# An antibody Fv against a YlxR family protein

The starting design is an antibody Fv set against the C-terminal helices of a YlxR family protein from Bacillota. All structures and binding effects here are computed, not measured.

Target sequence: MLPNRMCMVCRTRKPKGELIRIVKNKSGEISLDKTGKLDGRGAYICKDKACIDKLLKTKALNKSYHINVSQEVYENILNEIK

Starting design: VH: QVQLVQSGAEVKKPGSSVKVSCKASGYNSNRYFIHWVRQAPGQGLEWMGWISPYLDITQYNEKFKGRVTITADKSTSTAYMELSSLRSEDTAVYYCARRHKKIYYWGQGTTVTVSS VL: DIQMTQSPSSLSASVGDRVTITCKASQNINNYLAWYQQKPGKAPKSLISSASSLVSGVPSRFSGSGSGTDFTLTISSLQPEDFATYFCQQTLELHLTFGQGTKVEIK

Folding the sequences together gives this model.
Amino acid sequence: MLPNRMCMVCRTRKPKGELIRIVKNKSGEISLDKTGKLDGRGAYICKDKACIDKLLKTKALNKSYHINVSQEVYENILNEIK
Amino acid sequence: QVQLVQSGAEVKKPGSSVKVSCKASGYNSNRYFIHWVRQAPGQGLEWMGWISPYLDITQYNEKFKGRVTITADKSTSTAYMELSSLRSEDTAVYYCARRHKKIYYWGQGTTVTVSS
Amino acid sequence: DIQMTQSPSSLSASVGDRVTITCKASQNINNYLAWYQQKPGKAPKSLISSASSLVSGVPSRFSGSGSGTDFTLTISSLQPEDFATYFCQQTLELHLTFGQGTKVEIK
Repeated sequence: MLPNRMCMVCRTRKPKGELIRIVKNKSGEISLDKTGKLDGRGAYICKDKACIDKLLKTKALNKSYHINVSQEVYENILNEIK
Repeated sequence: QVQLVQSGAEVKKPGSSVKVSCKASGYNSNRYFIHWVRQAPGQGLEWMGWISPYLDITQYNEKFKGRVTITADKSTSTAYMELSSLRSEDTAVYYCARRHKKIYYWGQGTTVTVSS
Repeated sequence: DIQMTQSPSSLSASVGDRVTITCKASQNINNYLAWYQQKPGKAPKSLISSASSLVSGVPSRFSGSGSGTDFTLTISSLQPEDFATYFCQQTLELHLTFGQGTKVEIK
């Protein structure tokens, strides 16, 4: 049974396997974690289009990691969520 | 190499609408964001909005809220910007632009003239 | 929004002069800054990315420096083809914002 995590956009708690994990590693790089095994600080978002569409507009990664996240990072993550 | 080719110049009357197209040629990718930026005569560059064609999500500059609509046709790799309720101050060159890595590549620009 | 302020708004210079243009961001943008050259009737042409990285094919007389809020574009020896308008752009946020431009004219 996977533990629950909170979506950074809608604030709903779900089993970890129902969420997309984004990770910030020790060097400060932010990326999509397709395996769930990458080391670093996790942030989670629903797989729903409604949450994905709001990720950038709400600057959810900026809030989750307490930094200014560049447009390049947002674009790369959004393009990989396929 | 990515090239952005825009539709031709337009002359419009106040109160009408204009729709400018921007086609990626030589390389067909719907994944990257397309920005629309305009430049009035003798003025600087003003961002209007962007679209992600693949995700079909948009964001607009609040200045243009309600007047600008940005769309895309993935099958033709073409983005569109429609500006409604045209005014004389909307006379400008309209550009599309796309980031590749850390560099923006620009279309050739589309001159829109709004006059009675 | 991140506001970008350029100075000067225009300058007159001779071929061979060293030209310096500054750009200030309203908040820390680290090195997320680009410089452009624009000639009349043409789209902007990229010169510098990431504050200091010279874009491929751009002459080495162009250089960029700075980080945080204060940035400089330098043309070490102005050439006839360098008479144009120059813009900075923050590249941190997708709401693109630009400096108002600096017109470099023949003295």

Heavy- and light-chain residues carry the prefixes H: and L:, and residues without a prefix belong to the target. Numbering is sequential along each chain and follows no antibody scheme.

H:F33, H:W50 and L:L94 gather around the target's L56, while H:L55 rests against L78. From CDR-H3, H:R99 and H:K102 form salt bridges with E75 and E72 respectively. CDR-L3 hydrogen-bonds to Q71 through its backbone and pairs L:E93 with K59. Each trial alters the baseline, the best design up to that point, and is compared with it.

## CDR-H1 and its charged partners

Trial 1, H:R31→E/L:E93→F, is predicted to bind much more weakly. In the baseline, H:R31 lies against N79 and hydrogen-bonds to its backbone, and L:E93 pairs with K59. Glutamate cannot donate that hydrogen bond, and phenylalanine cannot form a salt bridge. Either loss could matter, but the variant has no reliable pose to examine.

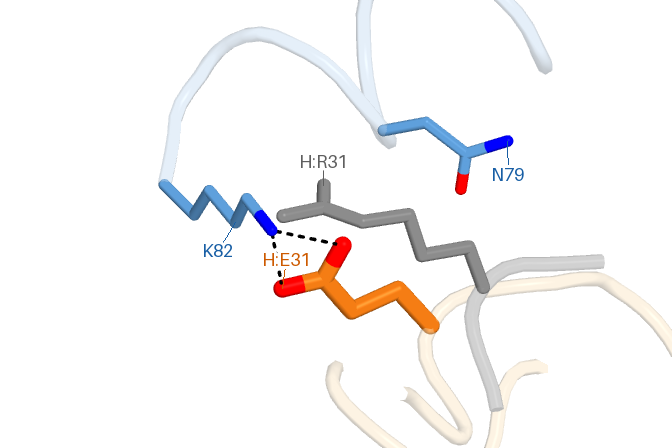
H:R31→E near N79 and K82, with the old side chain gray, the new one orange and target residues blue, as in all close-ups. The close-ups each come from a single predicted structure, whose polar contacts are dashed; the description keeps to bonds found in a majority of the models.

In trial 2, H:F33→L/H:R99→Q, predicted affinity decreases. H:F33 spans L56 and E75, and H:R99 lies along E72 while pairing with E75. The variant cannot be placed with confidence, but its smaller and uncharged replacements plausibly loosen the hold on E75 from both sides.

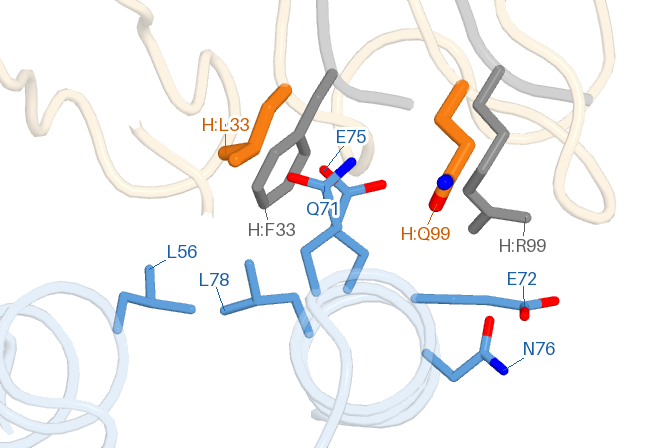
H:F33→L and H:R99→Q with L56, Q71, E72, E75, N76 and L78.

## The CDR-H3 and CDR-L3 loops

Trial 3, H:Y104→R, is predicted to bind more tightly and becomes the baseline. The tyrosine's hydrogen bond to Q71 disappears, and the arginine finds no lasting partner. Instead the pose shifts: H:F33 moves from L56 to L78 and bonds to N79 through its backbone, and L:T91 bonds to E72. H:R31 loses its bond to N79, and H:R99 its salt bridge with E75. Added positive charge may suit this acidic helix, though no direct contact explains the gain.

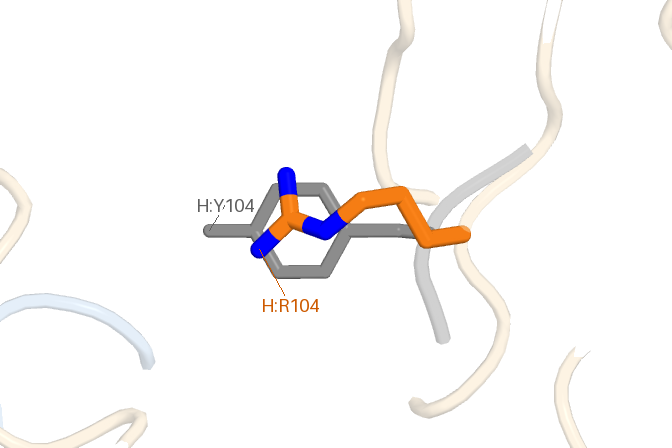
H:Y104→R, with the old binder laid onto the new pose and no target residue close enough to draw.

With H:H100→G/H:K101→R/L:L94→I in trial 4, predicted affinity falls sharply, and no dependable pose emerges. In the baseline, H:H100 grazes E80, H:K101 pairs with it, and L:L94 fits against Q71 and E75. Arginine preserves the charge, but glycine may slacken CDR-H3, and isoleucine branches closer to the backbone than leucine. Their effects cannot be separated.

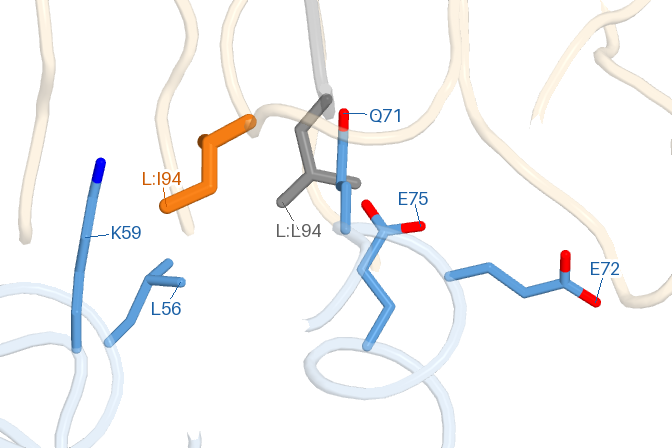
L:L94→I with L56, K59, Q71, E72 and E75.

Trial 5, H:Y32→S/L:L94→Y, is also predicted to bind far more weakly, with its placement uncertain. Serine removes the ring that rests on N79, while tyrosine brings a larger side chain to the leucine's place beside Q71 and E75. Lost packing at one site or crowding at the other could be responsible.

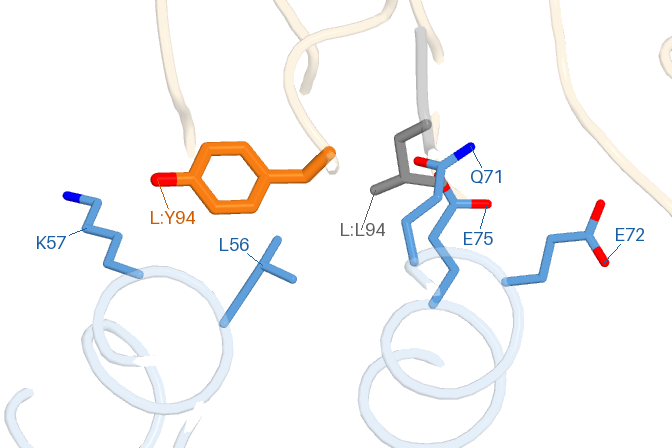
L:L94→Y with L56, K57, Q71, E72 and E75.

## The heavy-chain rim

Predicted affinity increases in trial 6, H:L55→R/H:H100→D, and both changes are carried forward. H:R55 retains the leucine's contacts with I52 and L78, adds a salt bridge with D53, and hydrogen-bonds to K49 and the backbone of I81. Arginine's long stem and charged tip seem suited to this mixed surface. H:D100 makes no steady contact, yet it may contribute, since H:R31 regains its bond to N79 and H:R99 its bridge to E75, although H:F33 loses its bond to N79.

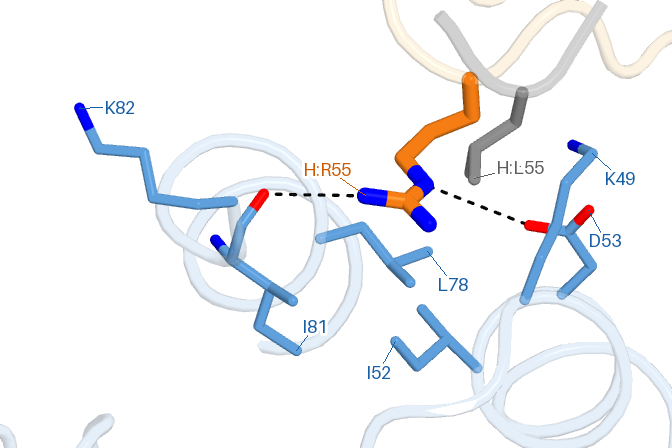
H:L55→R with K49, I52, D53, L78, I81 and K82.

Trial 7, H:R31→T/L:E93→F, brings a large decrease in predicted affinity and no trustworthy pose. Threonine removes a positive charge close to K82, but is probably too short to keep the arginine's bond to N79. As in trial 1, phenylalanine forfeits the salt bridge with K59. That shared change is a suspect, although position H:31 changes both times too.

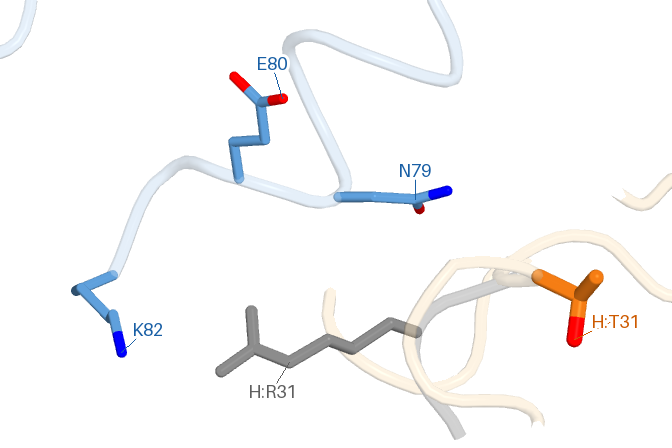
H:R31→T near N79, E80 and K82, with the variant laid onto the earlier design's pose.

The variant in trial 8, H:Y32→L/H:H35→F/H:R104→M, is predicted to bind more weakly. The original residues have little direct contact with the target, as do their replacements: H:L32 brushes N79, H:F35 brushes Q71 and E75, and H:M104 has no steady partner. Elsewhere, H:R99 loses a hydrogen bond to N76. Stripping polar groups and a positive charge from beside an acidic helix may account for the decrease.

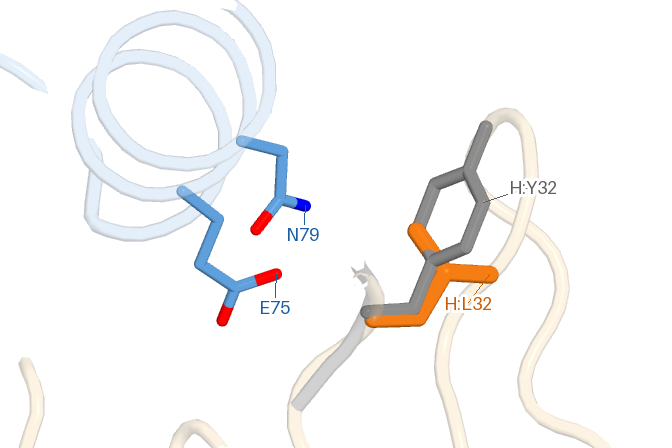
H:Y32→L with E75 and N79.

## The centre, around L56 and E75

Trial 9 makes the single change H:F33→L, and predicted affinity drops steeply. Phenylalanine reaches both L56 and E75 and bonds to E75 through its backbone, whereas leucine keeps only the packing against E75. H:R55 also loses its salt bridge with D53. Hydrophobicity alone is apparently insufficient here, and the ring's breadth seems necessary to span the two helices.

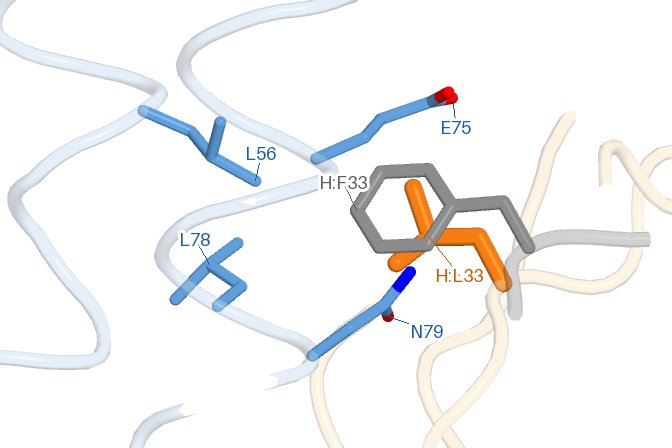
H:F33→L with L56, E75, L78 and N79.

Trial 10, H:R31→K/H:F33→I/L:L94→Y, is predicted to bind much more weakly. H:I33 contacts E75, L78 and N79 but, like leucine, misses L56. L:Y94 keeps L56 and gives up Q71, H:K31 only skims N79, and the bridge from H:R55 to D53 breaks again. Losing the ring at H:33 is a plausible cause given trial 9, though the other changes may add to it.

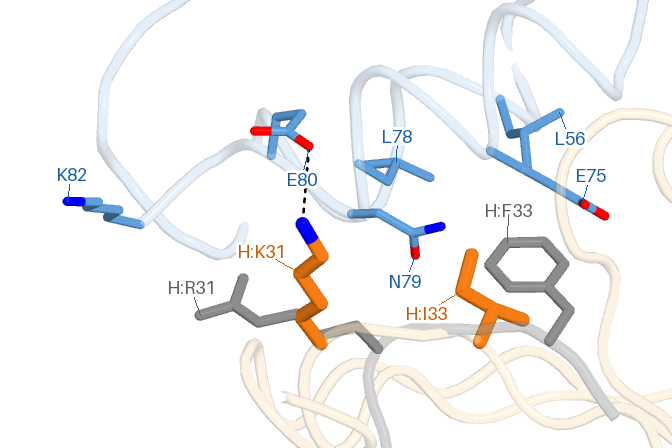
H:F33→I and H:R31→K with L56, E75, L78, N79, E80 and K82.

For H:R99→P/L:T91→I, in trial 11, predicted affinity decreases greatly. H:R99 pairs with both E72 and E75 and hydrogen-bonds to N76, while proline, uncharged and unable to donate hydrogen bonds, merely grazes E75. L:I91 loses the threonine's backbone bond to Q71 and sits loosely by S70 and Q71. Both polar anchors go together, so their shares of the loss are unknown.

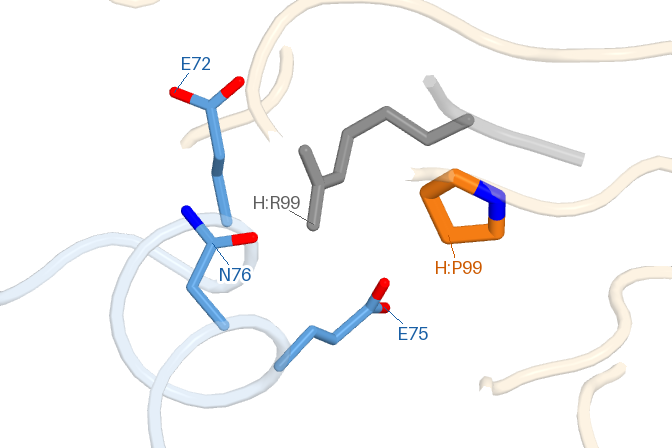
H:R99→P with E72, E75 and N76.

## CDR-H2 and the outer edges

Trial 12, H:R31→K/H:Y54→K, is predicted to bind more tightly and is the new baseline. H:K31 exchanges the arginine's bond to N79 for a salt bridge with E80 and is no longer crowded against the like charge of K82. Where H:Y54 only brushes I81 and K82, H:K54 hydrogen-bonds to the backbone of N79 and I81. Exposed carbonyls at a helix's end are natural partners for lysine, which may outweigh the loss of H:R55's contacts with D53 and L78.

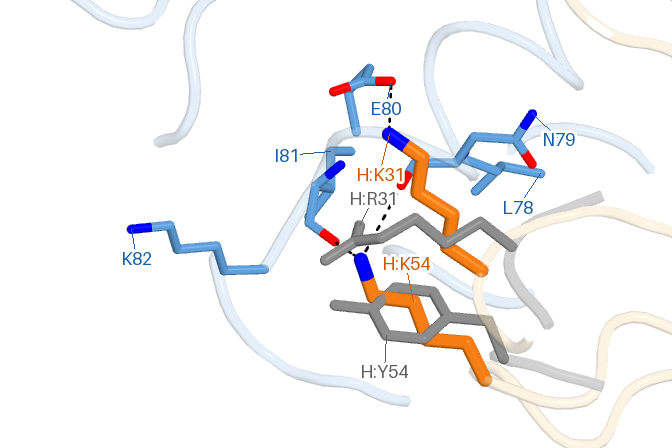
H:R31→K and H:Y54→K with L78, N79, E80, I81 and K82.

Predicted affinity decreases in trial 13, H:S52→Y/L:N30→D. Neither original residue has a steady contact, whereas H:Y52 lies against L78 and bonds to N79, and L:D30 bonds to N68. However, H:K31 trades its salt bridge with E80 for a backbone bond to N79, H:K54 releases I81, and H:F33 moves from L78 to L56. The new contacts may cost more in rearranged neighbours than they supply.

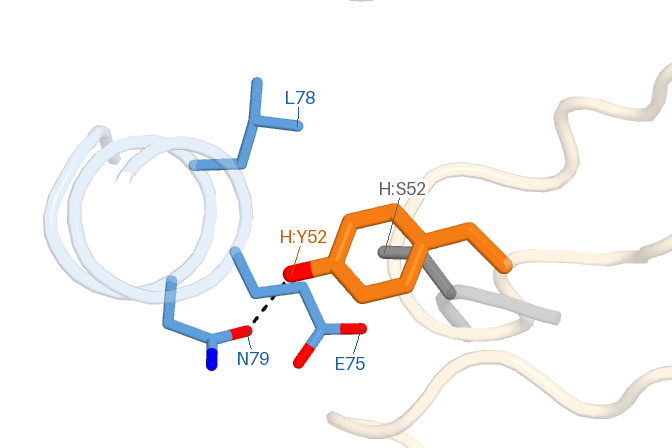
H:S52→Y with E75, L78 and N79.

Trial 14, H:R55→S/L:Y32→F, is predicted to bind more weakly. Serine keeps a hydrogen bond to the backbone of L78 but loses the arginine's contacts with K49, I52 and I81. L:F32 rests on S70 just as the tyrosine does. The pose shifts, and the lysines at H:31 and H:54 let go of E80 and I81. Lost bulk at H:55 seems the likelier cause, though it is not isolated.

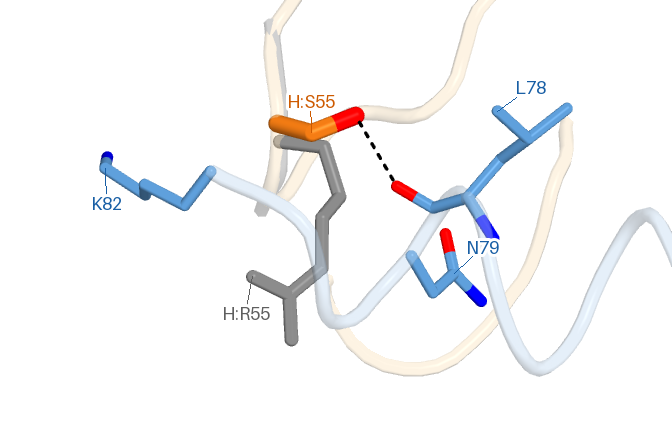
H:R55→S with L78, N79 and K82, the old binder laid onto the new pose.

With H:S52→Y/H:R55→F/L:N30→D in trial 15, predicted affinity increases, and all three changes enter the baseline. In a shifted pose, H:F55 leaves the chain's end to lie across K47, D48, K49 and I52. H:Y52 covers I52 and L78 and bonds to the backbone of L78, while L:D30 bonds to N68. H:F33 regains L56, though the lysines lose their links to E80 and I81. Only H:R55→F distinguishes this variant from trial 13, so it makes the difference in this setting, perhaps by leaving room for the tyrosine beside L78.

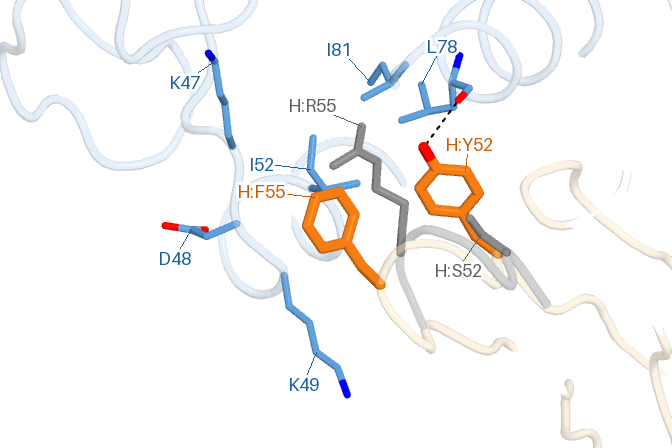
H:R55→F and H:S52→Y with K47, D48, K49, I52, L78 and I81, the old binder laid onto the new pose.

Trial 16, H:I57→V/H:K101→H, leaves predicted affinity essentially unchanged, and the baseline stands. The shorter valine keeps D53 but no longer reaches K49 or I52. H:H101 preserves the bond to N76, which uses the binder's backbone and so need not depend on the side chain. L:L92 loses its backbone bond to Q71, with little apparent cost.

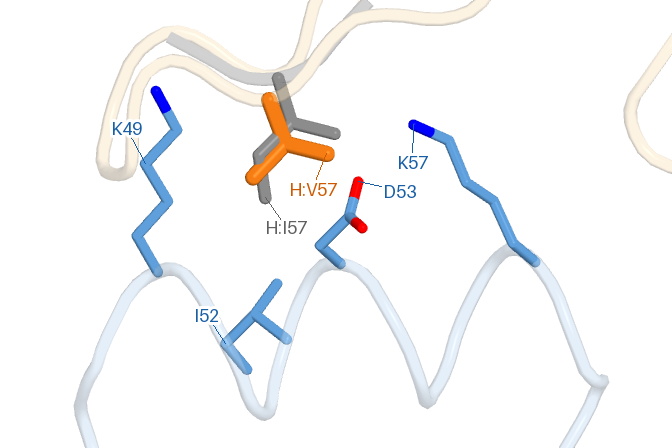
H:I57→V with K49, I52, D53 and K57.

## The interface as a whole

The best design is that of trial 15, which has a confidently modelled interface and is predicted to bind far more tightly than the start. Its net changes are H:R31→K/H:S52→Y/H:Y54→K/H:L55→F/H:H100→D/H:Y104→R/L:N30→D.

Final design: VH: QVQLVQSGAEVKKPGSSVKVSCKASGYNSNKYFIHWVRQAPGQGLEWMGWIYPKFDITQYNEKFKGRVTITADKSTSTAYMELSSLRSEDTAVYYCARRDKKIRYWGQGTTVTVSS VL: DIQMTQSPSSLSASVGDRVTITCKASQNIDNYLAWYQQKPGKAPKSLISSASSLVSGVPSRFSGSGSGTDFTLTISSLQPEDFATYFCQQTLELHLTFGQGTKVEIK

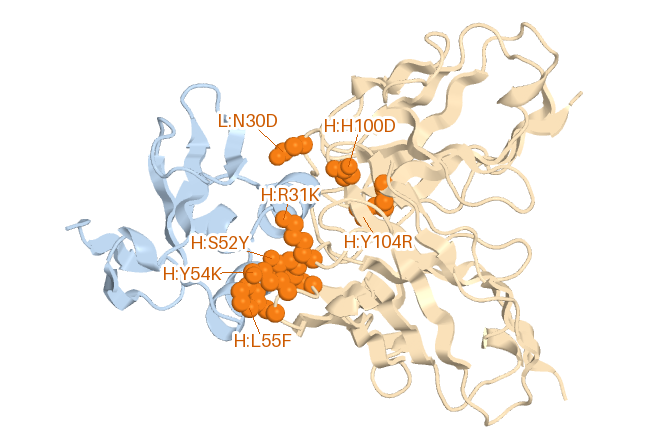
The whole final complex, with the target pale blue, the binder pale orange and side chains that differ from the start as orange spheres.

The predictions favor aromatic cover for the target's hydrophobic strip of I52, L56 and L78. The clearest case is phenylalanine at H:33, which works alongside H:W50 and the pair H:Y52 and H:F55. Beside the strip, they favor positive charge: H:R99 and H:R104 both end up pairing with E75 and bonding to Q71. Lysines at H:31 and H:54 offer flexible hydrogen-bond donors to the backbone near the target's C-terminus.

On the light chain, the favored arrangement keeps the CDR-L3 backbone against Q71, leucine at L:94 and an acid at L:93 facing K59, although the evidence comes from combined changes. H:57 and H:101 appear more tolerant. The predictions argue against shrinking H:33 or H:55, removing positive charge near E72 and E75, and adding contacts that displace those of their neighbours.